Engineer: The target is a DUF4936 family protein from Betaproteobacteria.

Target sequence: MRELFIYYRIEVAGAASALAAAQAFQQRLRDRHPGLTARLLRRPDDPTAHANDTQTWMEIYSFDDAGICAALQADIESEAAALATFMRGTRHTEVFVPCAS

Starting minibinder: MSKKEEEEEEELEQELEDLAWQMIDVMDELRQEEGQEDGQAQNNPEIRELYQRYAELRARLRS

This is the structural model for those sequences.
């Protein structure tokens, strides 16, 4: 059962607009993919917020029955393009599967 | 739902978030210190241990 953990940095100046964009695209993904769990988190007490004017965000995706297939992962990445103008640096994606099942 | 059950769910949710951020911190450190490419995190034993704990805790919330 494949899960996605994704992290990146968002410029503080655009964070409200980025949040609206991310919430909207995650809702579109949920609407298109019944069974998708999509979470959006911001690092609390981020020490770089003052020094670099950025926040660290994380997205977590799972799909209960089959896991995140390649087509779903591609759809997530297509939607996430909406965040590109708000990001500093790159979007880091990691894939996890349980060792024993 | 009782107030105790609601508090237990909040504690589990906070533990899940803490584990997920610990995973991110280790991933980011490996990328910076060792030049690890994206997509290799599951091969790291510390990250795998954190993910297993995350997956077990999440299963309790969904039960």
């Amino acid at each position: 059962m494949r899960e996605l953990f994704i992290y990146y940095r968002i410029e503080v100046a655009g964070a409200a607009s980025a949040l609206a964009a991310a919430q909207a695209f995650q809702q579109r993904l949920r609407d298109r993919h019944p069974g998708l769990t999509a979470r959006l988190l911001r690092r609390p007490d981020d020490p770089t917020a003052h020094a670099n004017d950025t926040q660290t965000w994380m997205e977590i995706y799972s799909f209960d029955d089959a896991g995140i297939c390649a087509a779903l992962q591609a759809d997530i990445e297509s939607e996430a393009a909406a965040l590109a103008t708000f990001m500093r640096g790159t979007r880091h994606t990691e894939v996890f599967v349980p060792c024993a099942s | 739902m009782s107030k105790k059950e609601e508090e237990e769910e909040e504690e589990l949710e906070q533990e899940l978030e803490d584990l997920a951020w610990q995973m991110i911190d280790v991933m980011d450190e490996l990328r910076q210190e060792e030049g690890q490419e994206d997509g290799q995190a599951q091969n790291n034993p510390e990250i795998r241990e954190l993910y297993q704990r995350y997956a077990e805790l999440r299963a309790r919330l969904r039960s």

Analyst: All structures and outcomes here are computed predictions, not measurements.

Engineer: How does M23→V/D38→L in the binder affect the thermodynamic favourability of binding?

Analyst: It is predicted to go down, so the start remains the working design. M23 lies against the target's F5 and F96, while the shorter valine keeps only F96. Leucine cannot make D38's hydrogen bond to target H92, and the binder's loop residues Q40 and A41 lose their backbone hydrogen bonds to target E94. Either mutation could be responsible.

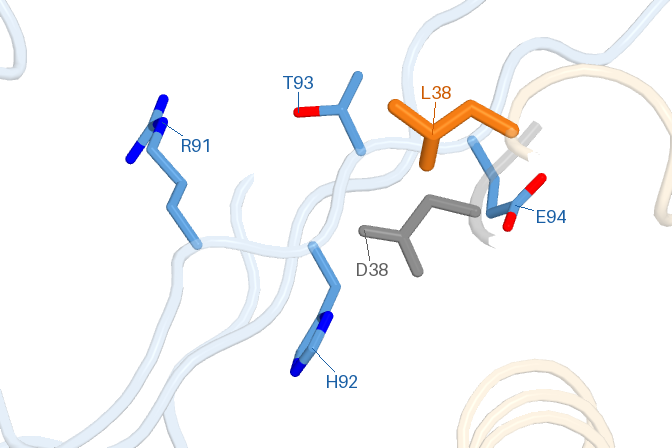
D38→L near target H92, T93 and E94, with the old side chain gray, the new one orange and target residues blue. In every panel, a dashed line is a polar contact in that particular model; a bond that most other predictions lack is treated as absent in the text.

Engineer: Gain, loss or no change from D28→E/R31→L?

Analyst: Essentially no predicted change, and the pair is not kept. In the first helix, the longer E28 reaches a salt bridge with target R43. L31 rests against target Y7 and H92 but gives up arginine's hydrogen bonds to them. These effects may offset each other.

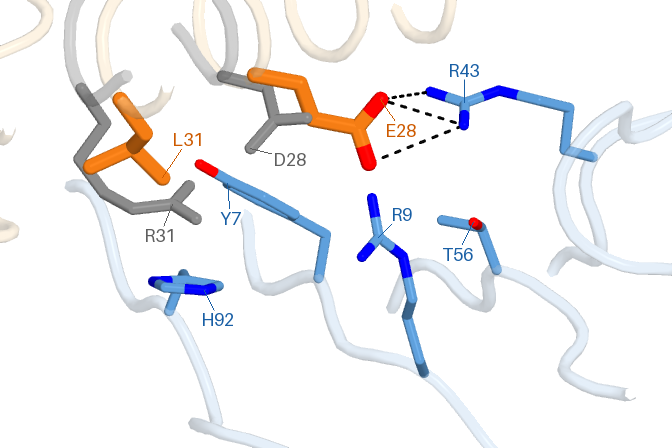
D28→E and R31→L with target Y7, R9, R43 and H92.

Engineer: What happens to binding if we go with D28→E/Q52→E?

Analyst: It is predicted to improve, and both mutations enter the working design. E28 again pairs with target R43. In the second helix, Q52 only grazes target P98 and C99, whereas glutamate settles against C99 and hydrogen-bonds to its backbone. Neither mutation appears alone, so the credit stays with the pair.

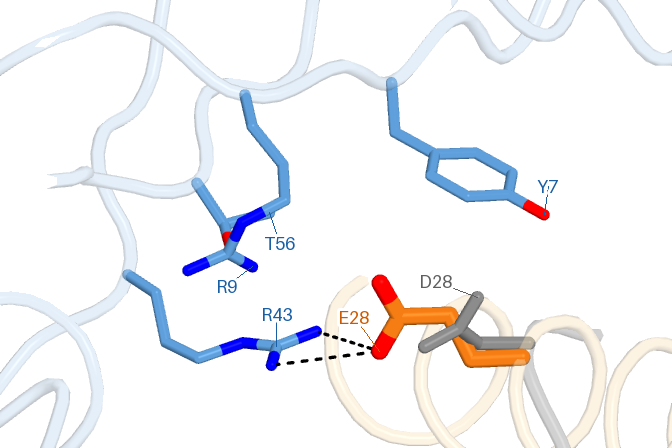
D28→E beside target Y7, R9, R43 and T56.

Engineer: Say we put M23→Y/M27→L into the binder. Gain, loss or no real change?

Analyst: A large predicted loss. Y23 retains contact with target F5 and F96, but L27 loses F96 while keeping target Y7 and E94. The binder's E28 and D38 also let go of target R43 and H92, respectively. Flexible methionines may fit this aromatic surface better than a bulky ring and a branched chain do.

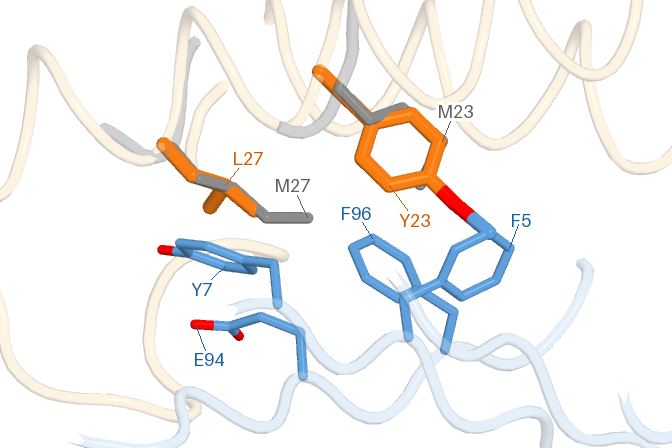
M23→Y and M27→L against target F5, Y7, E94 and F96.

Engineer: Would M27→S/Y51→K bind better or worse than the working design?

Analyst: Far worse, by prediction. Serine is too short to replace M27's packing. Y51, in the second helix, hydrogen-bonds to target E3 and nestles among F5, F96, V97 and P98, whereas lysine holds only F96. Stripping packing from both helices probably explains the drop, and the binder's loop loses backbone bonds to target E94 too.

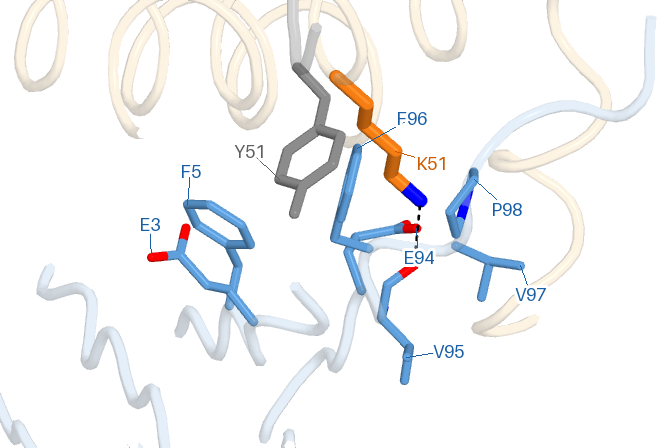
Y51→K among target E3, F5, F96, V97 and P98.

Engineer: Tag L16→H/W21→F/Y54→S as better, worse or a tie.

Analyst: Worse, in the predictions. W21 spans target L41 through P44 and T56 through M58, and the smaller phenylalanine loses P44, W57 and M58. Serine gives up Y54's packing against target F5, while H16 adds only glancing contact. Shrinking the aromatic side chains is a plausible cause.

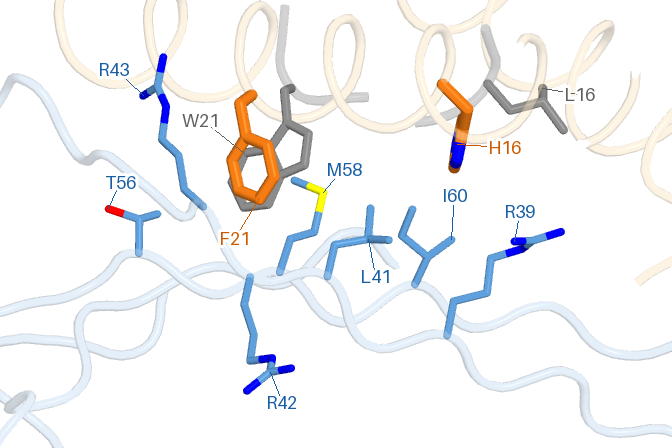
W21→F and L16→H near target R39, L41, R43, M58 and I60.

Engineer: How does the favourability of binding respond to D38→P/A55→L?

Analyst: Computed favourability goes down, although L55 gains packing against target P98. Proline removes D38's hydrogen bond to target H92, and the binder's Q40 and A41 lose their backbone bonds to target E94. The same losses accompany leucine at 38, suggesting that aspartate helps hold the loop against this strand.

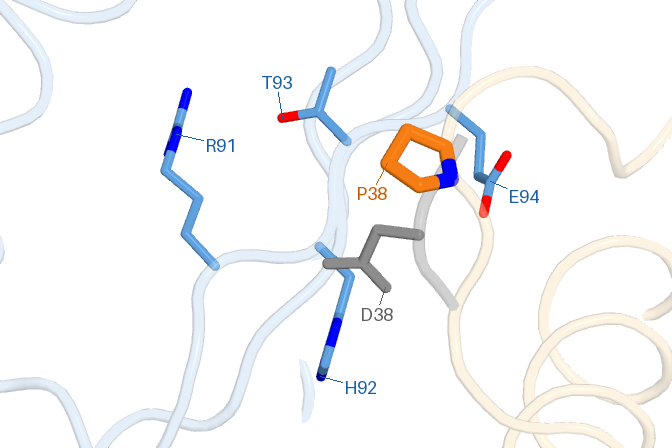
D38→P beside target R91, H92, T93 and E94.

Engineer: Is I24→Y/R48→Q a gain, a loss or no change?

Analyst: A predicted gain, and both mutations are carried forward. Y24 keeps isoleucine's contacts with target Y7 and M58 and extends to R43 and T56. Q48 gives up arginine's hydrogen bond to the backbone of target V97. The ring's wider coverage may outweigh that loss, though this step does not separate the mutations.

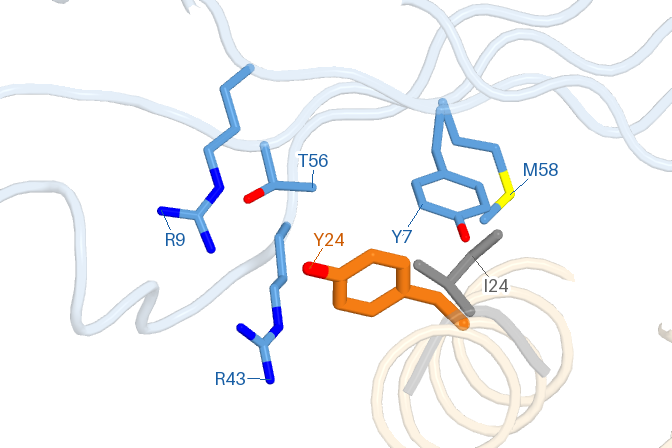
I24→Y among target Y7, R43, T56 and M58.

Engineer: What does binding do if we go with A20→Q/Y51→S?

Analyst: It is expected to get much weaker. Q20 gains a hydrogen bond to target R39 and contact with I60, but binder E13 loses its salt bridge to that arginine. S51 merely brushes target F96, abandoning tyrosine's broad packing and its bond to target E3. As with lysine, removing this ring is the likely problem.

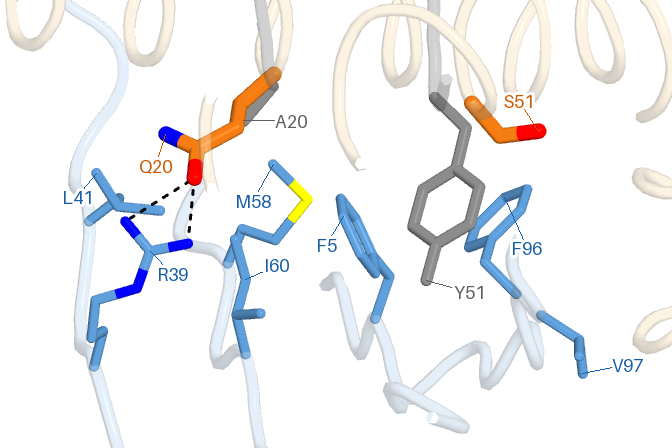
Y51→S and A20→Q with target F5, R39, I60 and F96.

Engineer: Suppose we build in M27→F/E52→D. Gain, loss or no real change?

Analyst: A predicted loss. F27 keeps methionine's partners and adds target F5, while binder A41 slips off target F96. Position 52 now only skims target C99 with either acid. The contacts do not clearly explain this result.

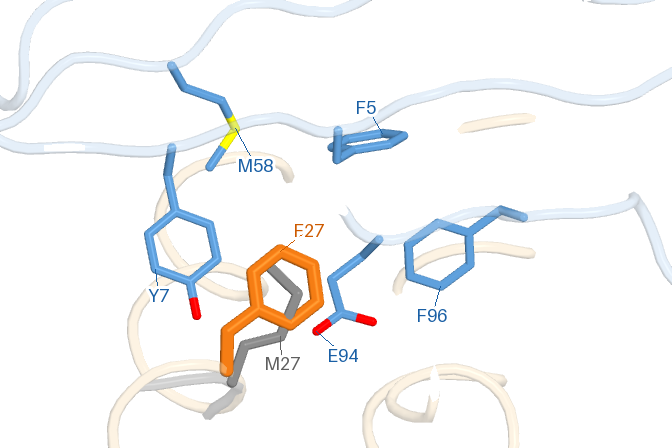
M27→F amid target F5, Y7, E94 and F96.

Engineer: Would D25→M/G39→K bind better or worse than the working design?

Analyst: Worse, as modelled. Uncharged methionine cannot keep D25's salt bridge to target R43. In the loop, positions 39 and 40 lose their backbone bonds to target E94, and D38 releases target H92. Glycine may allow a backbone shape that lysine disfavours, although the lost charge pair could also matter.

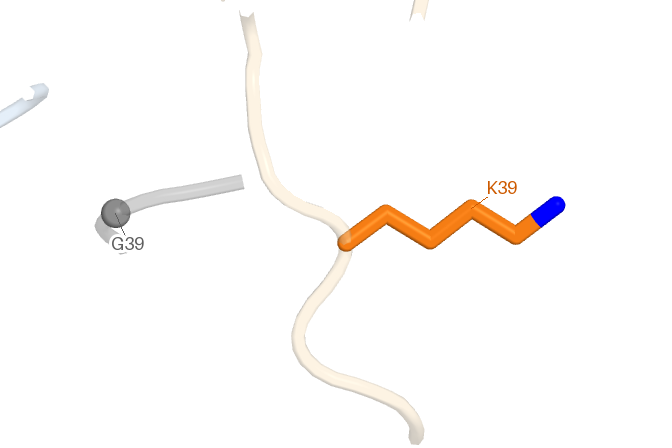
G39→K, with the old binder laid onto the new pose and no target residue near enough to draw.

Engineer: Better, worse or tie for L16→I/A41→S/R62→A?

Analyst: A predicted tie, so the working design stands. S41 preserves alanine's contacts and adds a hydrogen bond to target E94. A62 loses arginine's salt bridge to target D64, and position 16 has little contact either way. The changes may be minor or may cancel.

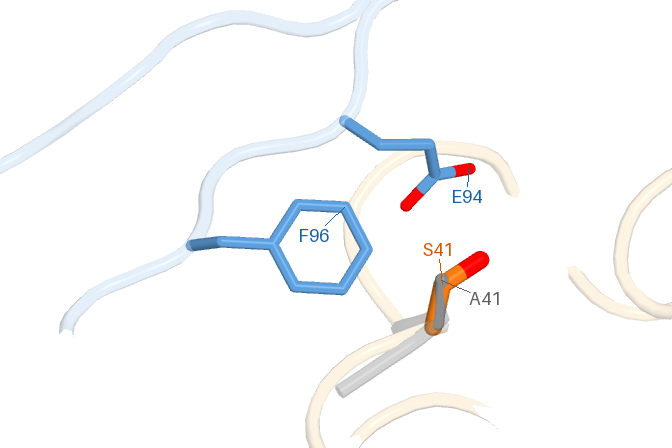
A41→S next to target E94 and F96.

Engineer: How is the favourability of binding affected by E17→D/M27→R/I47→A?

Analyst: It is predicted to fall sharply. D17 gains a salt bridge to target R39, and A47 still touches target F96. R27 bonds with target H92 and E94 but abandons methionine's packing against Y7 and F96. New polar contacts may be poor compensation for placing a charge on that aromatic patch.

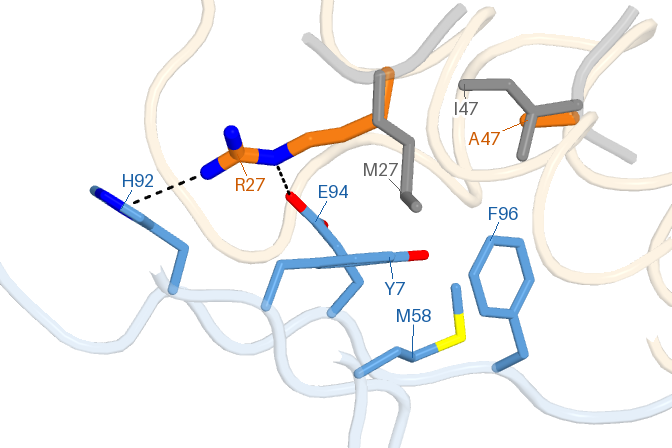
M27→R and I47→A near target Y7, H92, E94 and F96.

Engineer: Gain, loss or no change with E52→F/Y54→D/L61→W?

Analyst: A computed loss. Y54 lies against target F5 and I60, a nonpolar surface that the short, charged aspartate scarcely reaches. Neither F52 nor W61 finds a lasting partner, so the added rings apparently fail to replace the missing one.

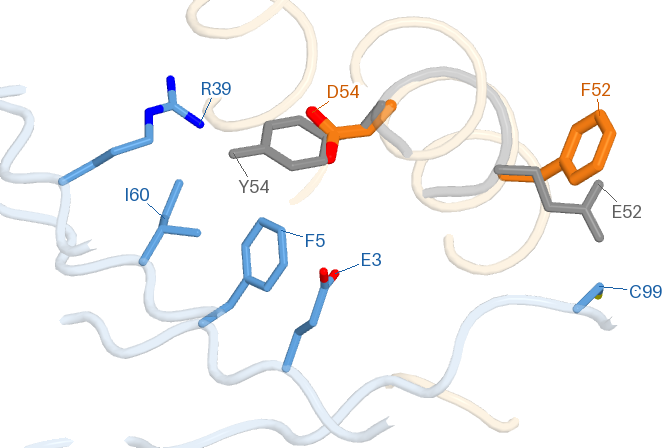
Y54→D and E52→F with target E3, F5, I60 and C99.

Engineer: What happens to binding with E5→S/Q32→V/L57→A?

Analyst: It improves in the predictions, and all three join the working design. None of these binder positions has a steady target contact before or after, so the contacts leave the gain unexplained.

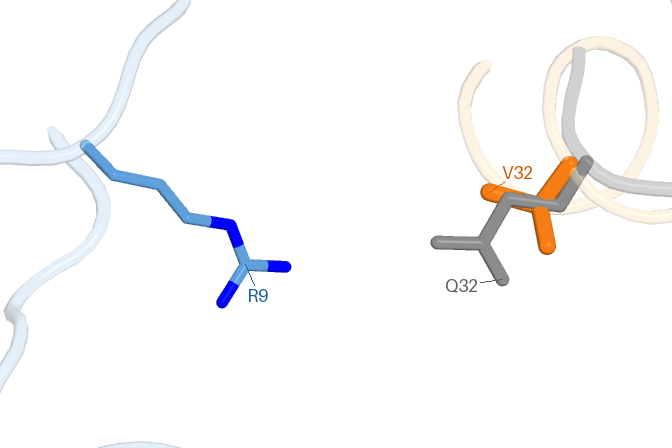
Q32→V with target R9.

Engineer: Say we introduce Y24→R/Q48→R/E49→A. Gain, loss or no real change?

Analyst: A predicted loss, so they are not kept. R24 still lies against target Y7, T56 and M58, but tyrosine's packing with target R43 gives way to neighbouring positive charges, which probably repel. R48 restores the hydrogen bond to target V97's backbone, and position 49 stays out of contact.

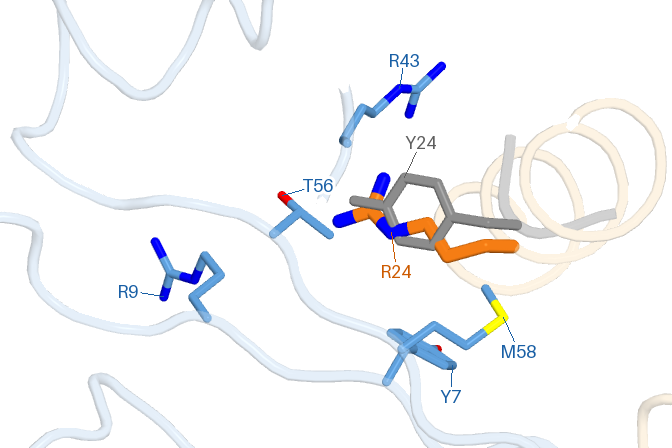
Y24→R among target Y7, R9, R43, T56 and M58.

Engineer: Which design comes out best overall?

Analyst: The one carrying E5→S/I24→Y/D28→E/Q32→V/R48→Q/Q52→E/L57→A. It is predicted to bind far better than the start, with a confidently modelled interface.

Its sequence: MSKKSEEEEEELEQELEDLAWQMYDVMEELRVEEGQEDGQAQNNPEIQELYERYAEARARLRS

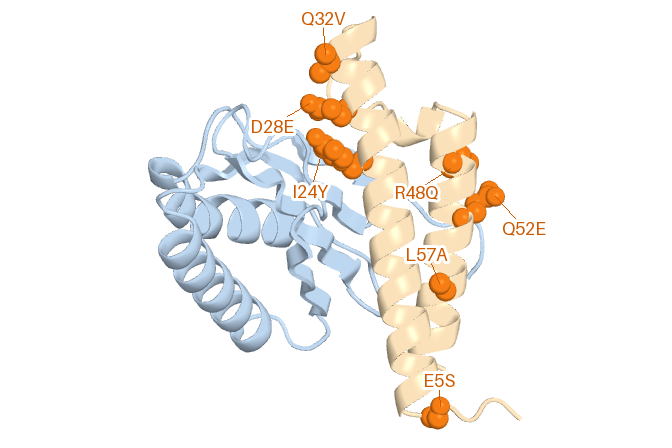
The final complex, with the target pale blue, the binder pale orange and side chains that differ from the start as orange spheres.

Engineer: What does this target want from a binder?

Analyst: The predictions favour broad aromatic and nonpolar packing across its strands, though every step combines mutations, so individual preferences are inferences. On the binder's first helix, that means tryptophan at 21 and tyrosine at 24 around target R43, T56 and M58, plus flexible methionines at 23 and 27 over target F5, Y7 and F96. On the second helix, it means tyrosine at 51 for target E3, F5 and F96, and at 54 for target F5 and I60.

Around that core, the favoured design pairs binder E13, D25 and E28 with target R39, R43 and R9, respectively, E28 having switched from R43. Binder R58 pairs with target E3. The loop keeps aspartate at 38 for target H92, with glycine at 39 and a small residue at 41 in the stretch whose backbone bonds to target E94.

The predictions argue against shrinking the rings at binder positions 21, 51 and 54, disturbing that loop, or placing a positive charge at 24. Every variant replacing M27 also fares worse, whether with leucine, serine, phenylalanine or arginine. They favour adding polar contacts only where the core packing and the loop's backbone bonds survive.